Design review of an antibody Fv against diphthamide biosynthesis protein 3

The target is diphthamide biosynthesis protein 3, a small eukaryotic protein that helps make the diphthamide modification of elongation factor 2.

Target sequence: MSTYDEIEIEDMTFEPENQMFTYPCPCGDRFQIYLDDMFEGEKVAVCPSCSLMIDVVFDKEDLAEYYEEAGIHPPEPIAAAA

Starting design: VH: QVQLQESGPGLVKPSETLSLTCTVSGGSISSGGQWWGWIRQPPGKGLEWIGSIVGSRMLSYNPSLKSRVTISVDTSKNQFSLKMNSMTAADTAVYYCARMEEIIVSPELLTTSVVFDYWGQGTLVTVSS VL: QSALTQPPSVSGAPGQRVAISCTGSSAIIGDLNRLHWYQQLPRTAPKLLIYGLKKRASGVPDRFSGSQSGTSASLVITGLQPEDEADYFCQSIDPSIVMRVFGTGTKVTVL

Predicted structure:
Amino acid sequence: MSTYDEIEIEDMTFEPENQMFTYPCPCGDRFQIYLDDMFEGEKVAVCPSCSLMIDVVFDKEDLAEYYEEAGIHPPEPIAAAA
Amino acid sequence: QVQLQESGPGLVKPSETLSLTCTVSGGSISSGGQWWGWIRQPPGKGLEWIGSIVGSRMLSYNPSLKSRVTISVDTSKNQFSLKMNSMTAADTAVYYCARMEEIIVSPELLTTSVVFDYWGQGTLVTVSS
Amino acid sequence: QSALTQPPSVSGAPGQRVAISCTGSSAIIGDLNRLHWYQQLPRTAPKLLIYGLKKRASGVPDRFSGSQSGTSASLVITGLQPEDEADYFCQSIDPSIVMRVFGTGTKVTVL
Repeated sequence: MSTYDEIEIEDMTFEPENQMFTYPCPCGDRFQIYLDDMFEGEKVAVCPSCSLMIDVVFDKEDLAEYYEEAGIHPPEPIAAAA
Repeated sequence: QVQLQESGPGLVKPSETLSLTCTVSGGSISSGGQWWGWIRQPPGKGLEWIGSIVGSRMLSYNPSLKSRVTISVDTSKNQFSLKMNSMTAADTAVYYCARMEEIIVSPELLTTSVVFDYWGQGTLVTVSS
Repeated sequence: QSALTQPPSVSGAPGQRVAISCTGSSAIIGDLNRLHWYQQLPRTAPKLLIYGLKKRASGVPDRFSGSQSGTSASLVITGLQPEDEADYFCQSIDPSIVMRVFGTGTKVTVL
């Protein structure tokens, strides 16, 4: 269950066309996590080629700029001011 | 064209520290996404990966060597370096630096790997008293 | 003690077919898309020959090919030429320890 490292979302590479964040893995592949999965609370990016995982450090508010960059809407609207 | 050249001493005494430098020309180490690595080969024997770096970040090392090995980058000189402590006769080898290139393994799954696509000439390091 | 084992040597006459096996644990060999081959001519640095199991690097003749059988990968040289006399190494990743692993190496001799 332990992760290899903690990576700030700002240090990840965002791919707007795939709506996915990546980061280099020591194995030579890249850790991957989808924007919508992060919106649903997932914080663990997984390398598809090895057993390594990293924690991605972000708050849900951080995701808004990436939805905008990808030209899409989040799965649910951000709650309006109470 | 990327070219790599190893430099450093050819003779190291037992227990001393090896220090090698790889000078990169025809490309920049500070370019993002590029991998650089060190590999060694004892005379007449096989290849052993020592460690790798991506830009100046994400260092990885052969677990059996990790306690003795440091890889560093000097972007102002376009060089990366290897230090290996506590050398013994078993460490006698040709040492290569290499560029590692990211290749696509599956475009469907967006998976990649890295290959050693350019190698330096190699430099023989002998550990002898 | 490499996790990737190759025969120490193979030989063939010019024009013949030789095959070099590369065998490892299922974890390493289970993703053969990450298995690569390097050629090392005498007294030179290795060079990339085959990557992603079957793809030839730039300038590599089509008589070199990669294949798989079960848990083994193979480098196949057809139409063996004198200049093919070299050492050949497979290379992959051991994901359990995140280590790049070269095979034990195979010397090809042209008779």

The site centers on the target's C25-P26-C27-G28-D29-R30 stretch and the neighboring loop at S49 and C50. The starting Fv reaches it through all three heavy-chain CDRs, CDR-L1 and CDR-L3. Binder residues carry H: or L: for the heavy or light chain, target residues have no prefix, and numbering is sequential along each chain. All structures and binding outcomes here are computed, and none has been measured.

Round 1 makes L:R100D in CDR-L3, and the change is predicted to be neutral. The arginine hydrogen bonds to the backbone of P26, while the shorter aspartate finds no lasting partner. Elsewhere H:V54 settles against P24, which may offset the loss. The starting design remains the running best.

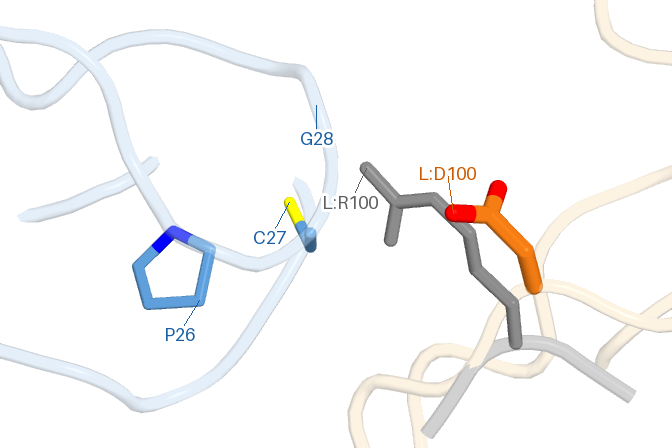
L:R100D beside target P26, C27 and G28, with the old side chain in gray, the new one in orange and target residues in blue. Dashes in these pictures mark polar contacts in a single prediction; the discussion ignores those that don't recur across predictions.

Round 2 pairs H:G55N with H:R57K in CDR-H2, and computed binding goes up sharply. The glycine has no stable contact, whereas the asparagine brushes Y23 and P24. The arginine only grazes D11 and Y23, but the lysine forms a salt bridge with D5 and lies against I7. H:V54 also meets P24, while H:T112 loses a hydrogen bond to D29. Lysine's charged tip and hydrocarbon stem plausibly suit an acid with a hydrophobic neighbor, though neither change is tested alone. Both enter the running best.

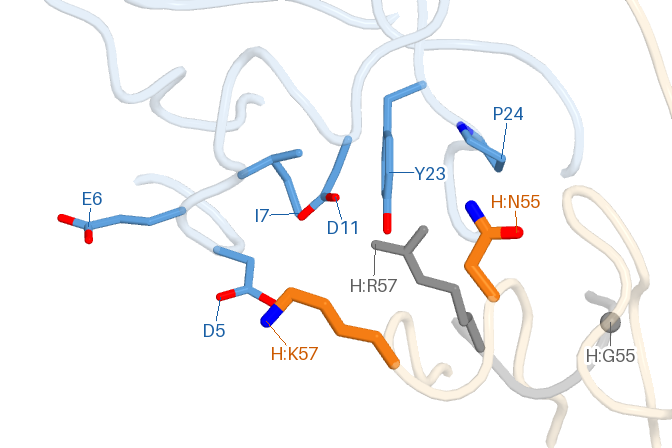
H:G55N and H:R57K near target D5, I7, D11, Y23 and P24.

In round 3, H:L109N with H:T111Y in CDR-H3 is computed to be unfavorable. The leucine's light touch on Q32 disappears with asparagine. The threonine rests against D29, but the bulkier tyrosine only skims D29 and S49. Between them, H:L110 comes away from N18 and M20, suggesting that the pair unseats this part of the loop. Neither is kept.

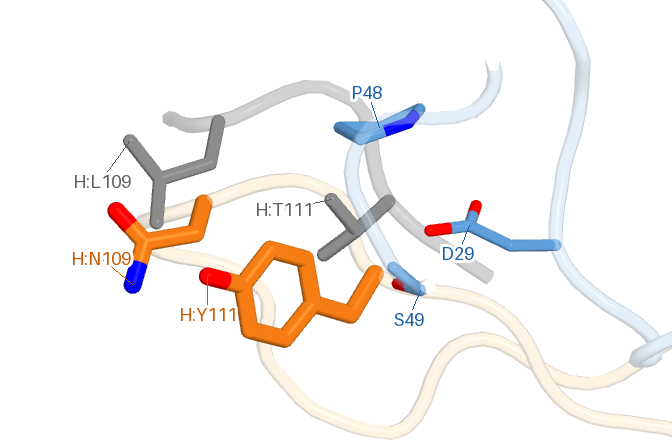
H:L109N and H:T111Y with target D29, P48 and S49.

Round 4 tries L:R100Y, which is predicted to be beneficial. Tyrosine keeps the arginine's hydrogen bond to the P26 backbone, adds one to the G28 backbone and packs against C27. Since aspartate here is neutral, the gain probably comes from a ring that covers the turn while its hydroxyl reaches the main chain, rather than from simply removing positive charge. L:Y100 joins the running best.

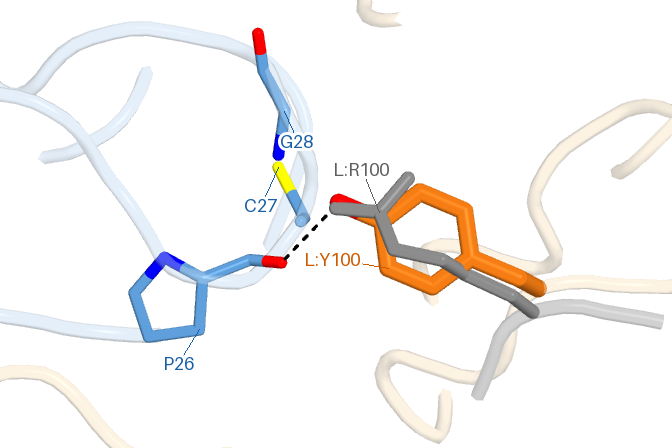
L:R100Y beside target P26, C27 and G28.

With H:E108P in round 5, computed binding goes down. The glutamate makes only glancing contact with N18, and proline makes none that persists. The larger losses are next door, where H:L109 gives up its backbone hydrogen bond to Q32 and H:L110 leaves E15 and N18. Proline's constrained backbone may distort the loop that positions them. The glutamate stays.

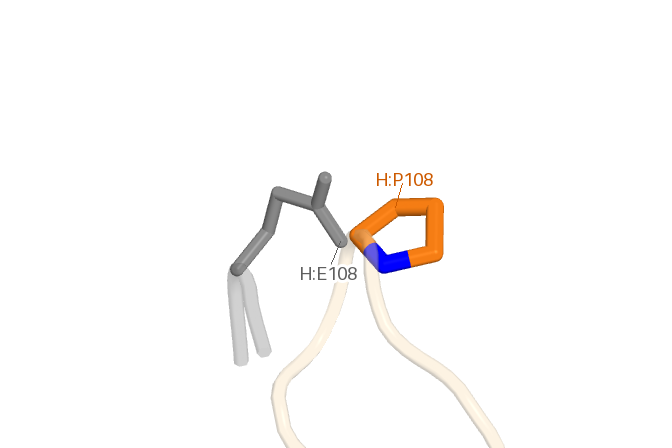
H:E108P, with the old binder laid onto the new pose and no target residue close enough to be drawn.

Round 6 makes H:M58L in CDR-H2 and is predicted to be neutral. Leucine packs against Y4, Y23 and P26 as methionine does and adds D5, while H:W35 loses touch with P24. Either hydrophobic side chain seems to suit this aromatic and proline surface. The running best keeps methionine.

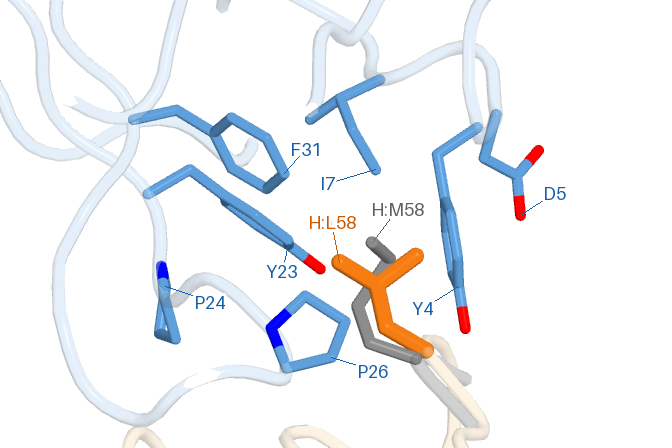
H:M58L among target Y4, D5, Y23 and P26.

Round 7 combines H:M58L with H:L59T, and computed binding is about level. H:L58 again adds D5 to the methionine's contacts. Threonine at H:59 preserves the leucine's hydrogen bond to Y4, which uses the binder's backbone and so need not depend on the side chain. The pair is set aside.

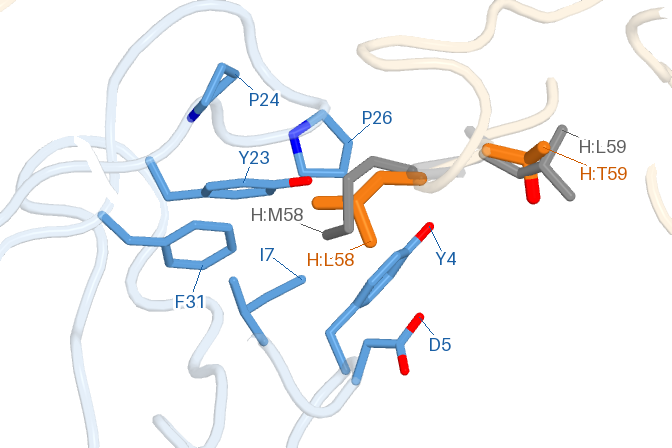
H:M58L and H:L59T near target Y4, D5, Y23 and P26.

H:L59T alone, in round 8, is also predicted to be neutral. This time the backbone hydrogen bond to Y4 fades to a faint contact, and H:K57 slips off I7. Those contacts evidently can loosen at little computed cost. H:L59 is retained.

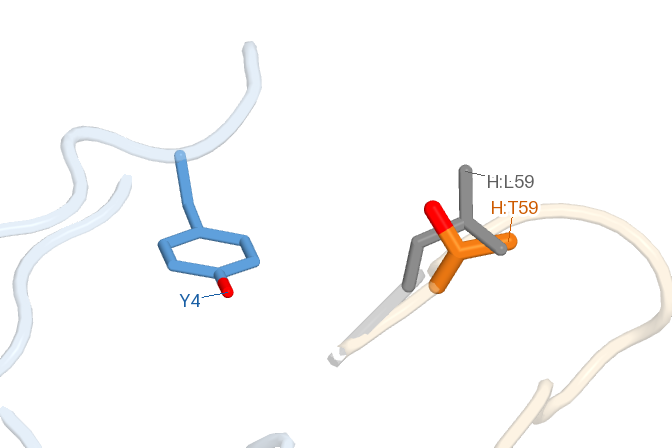
H:L59T next to target Y4.

Round 9 brings H:S60A in CDR-H2 and H:S113D in CDR-H3, with little effect on computed binding. Alanine packs against P26, where serine only grazes P26 and Y4. The aspartate sits at the edge of C27 and G28, scarcely more engaged than the serine is with G28. Neither change advances.

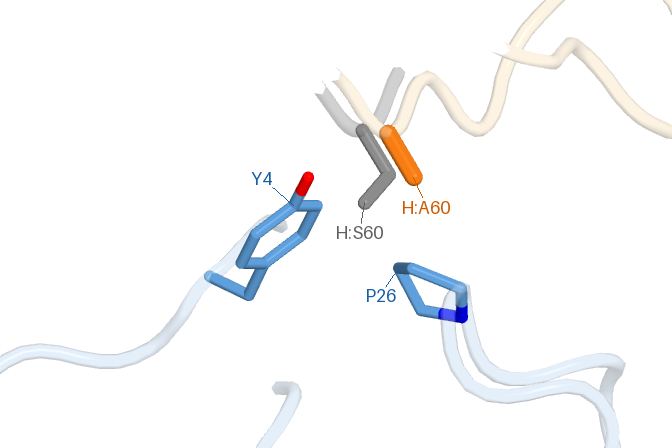
H:S60A near target Y4 and P26.

Round 10 couples H:W35Y in CDR-H1 with H:S113D, and the pair is computed to be favorable. Tyrosine retains the tryptophan's packing on P24, C25, P26 and G28 and adds a hydrogen bond to the C25 backbone. H:D113 turns the serine's marginal contact with G28 into a hydrogen bond between main chains. Round 9 hints that the aspartate is not enough by itself, but the tyrosine is never isolated, so the credit stays shared. Both pass into the running best.

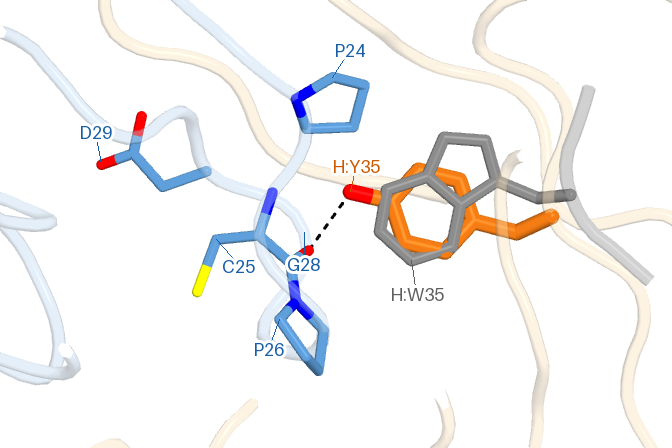
H:W35Y against target P24, C25, P26 and G28.

Round 11 makes H:L110G, which is predicted to be deleterious. Leucine lies across E15, N18 and M20 and hydrogen bonds to Q32 through its backbone, while glycine manages only a passing contact with D29. H:L109 also loses its bond to Q32 and H:T112 leaves R30, although H:S60 gains P26. The leucine appears to help seat the loop, and it stays.

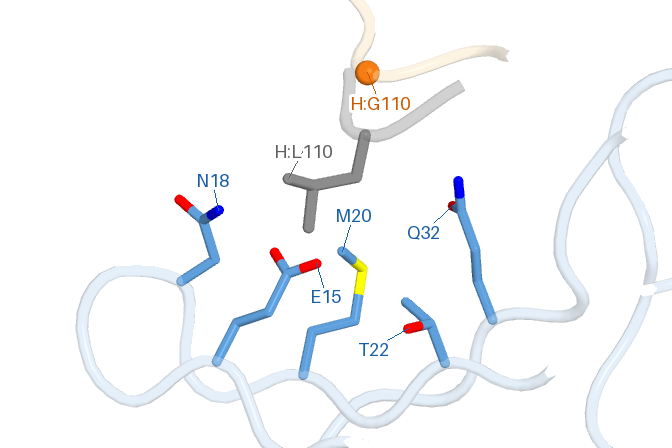
H:L110G with target E15, N18, M20 and Q32.

In round 12, L:R34Y in CDR-L1 and L:P95I in CDR-L3 send computed binding steeply down. The arginine forms a salt bridge with D29 and a hydrogen bond to S49, and the uncharged tyrosine replaces neither. Proline rests on C50, whereas isoleucine only skims S49 and C50. CDR-H3 also loses contacts with E15, R30 and Q32. The missing charge pair is a likely cause, but the proline change may contribute. Both are dropped.

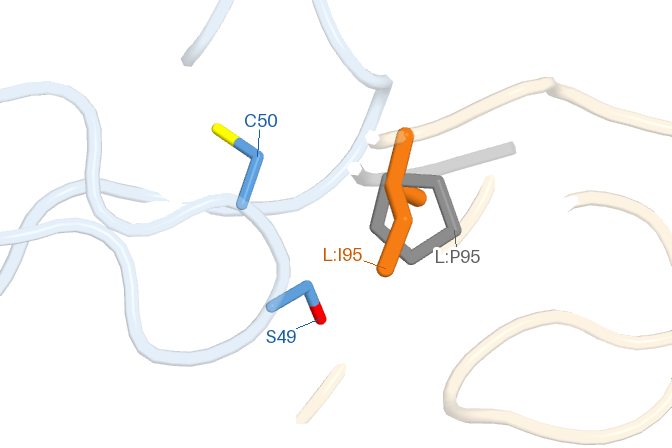
L:P95I beside target S49 and C50.

Round 13 returns to H:M58L on the updated running best, and the change is predicted to be neutral. Methionine now touches Y4, D5, Y23, P26 and F31, and leucine keeps all but F31. H:N55 gains packing on Y23, while H:L110 loses its backbone bond to Q32. The trade looks even, and methionine remains.

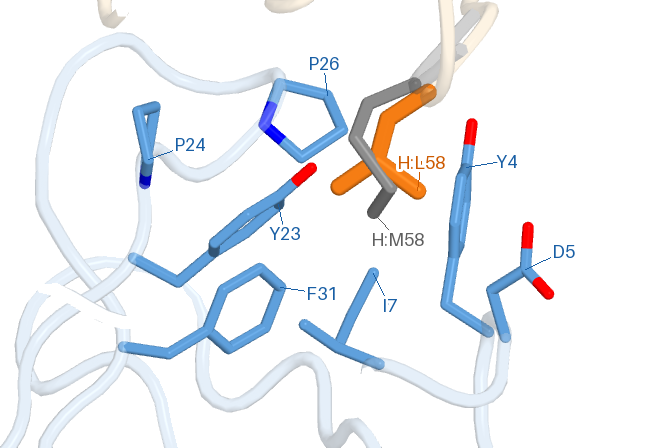
H:M58L among target Y4, D5, Y23, P26 and F31.

Round 14 joins H:M58L to H:L110G, and computed binding barely moves. H:L58 matches the methionine's contacts, F31 included. Glycine again gives up E15, N18, M20 and Q32, and its neighbors lose contacts with D29, R30 and Q32. Meanwhile H:N55 packs against Y23 and L:R34 hydrogen bonds to the C27 backbone. These gains may compensate, but the contacts do not clearly explain why glycine is tolerated here and not in round 11. The running best is unchanged.

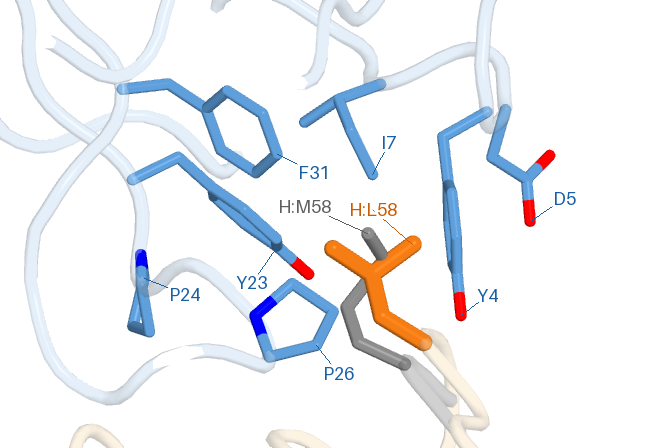
H:M58L with target Y4, D5, Y23, P26 and F31.

Round 15 tests H:L110F with L:R34Y, a pair computed to be strongly unfavorable. Phenylalanine keeps N18 and M20 but loses E15 and the backbone bond to Q32. L:Y34 again forfeits D29 and S49, and new packing of H:N55 on Y23 does not make up the difference. L:R34Y is common to both large drops, which points to the arginine's importance, although it is never changed alone. Neither change is kept.

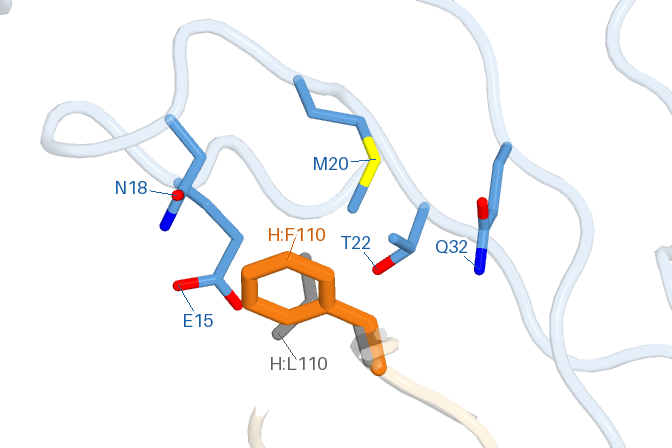
H:L110F near target E15, N18, M20 and Q32.

The best design overall comes from round 10 and carries H:W35Y, H:G55N, H:R57K, H:S113D and L:R100Y. Its predicted binding is far better than that of the starting design, and its interface is modelled with confidence.

Final design: VH: QVQLQESGPGLVKPSETLSLTCTVSGGSISSGGQYWGWIRQPPGKGLEWIGSIVNSKMLSYNPSLKSRVTISVDTSKNQFSLKMNSMTAADTAVYYCARMEEIIVSPELLTTDVVFDYWGQGTLVTVSS VL: QSALTQPPSVSGAPGQRVAISCTGSSAIIGDLNRLHWYQQLPRTAPKLLIYGLKKRASGVPDRFSGSQSGTSASLVITGLQPEDEADYFCQSIDPSIVMYVFGTGTKVTVL

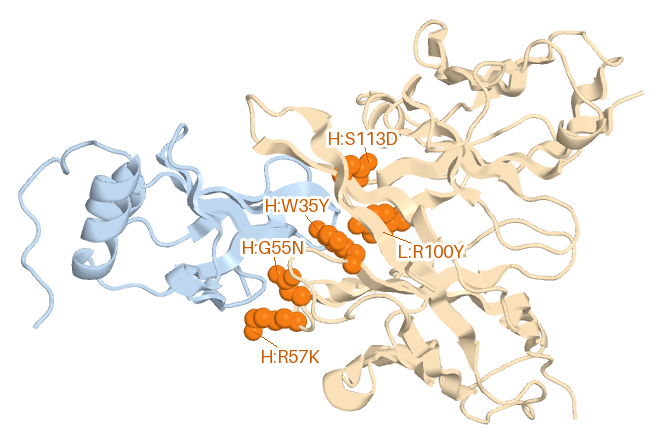
The whole final complex, with the target in pale blue, the binder in pale orange and side chains that differ from the start as orange spheres.

The predictions favor a binder that covers the P24 to G28 turn and hydrogen bonds to its exposed backbone, using tyrosines at H:35 and L:100, supported by H:T112 and the main chain of H:D113. Around that core they favor complementary charge, with L:R34 at D29 and H:K57 at D5, the latter alongside H:N55 at Y23. H:E102 pairs with R30 but is untested. Methionine and leucine serve about equally at H:58 against Y4, Y23 and P26, and H:59 accepts threonine. Leucine is the best-supported choice at H:110 against E15, N18 and M20, although the cost of glycine depends on context. The predictions argue against proline at H:108, the H:L109N and H:T111Y pair and, most strongly, combinations that remove the arginine at L:34.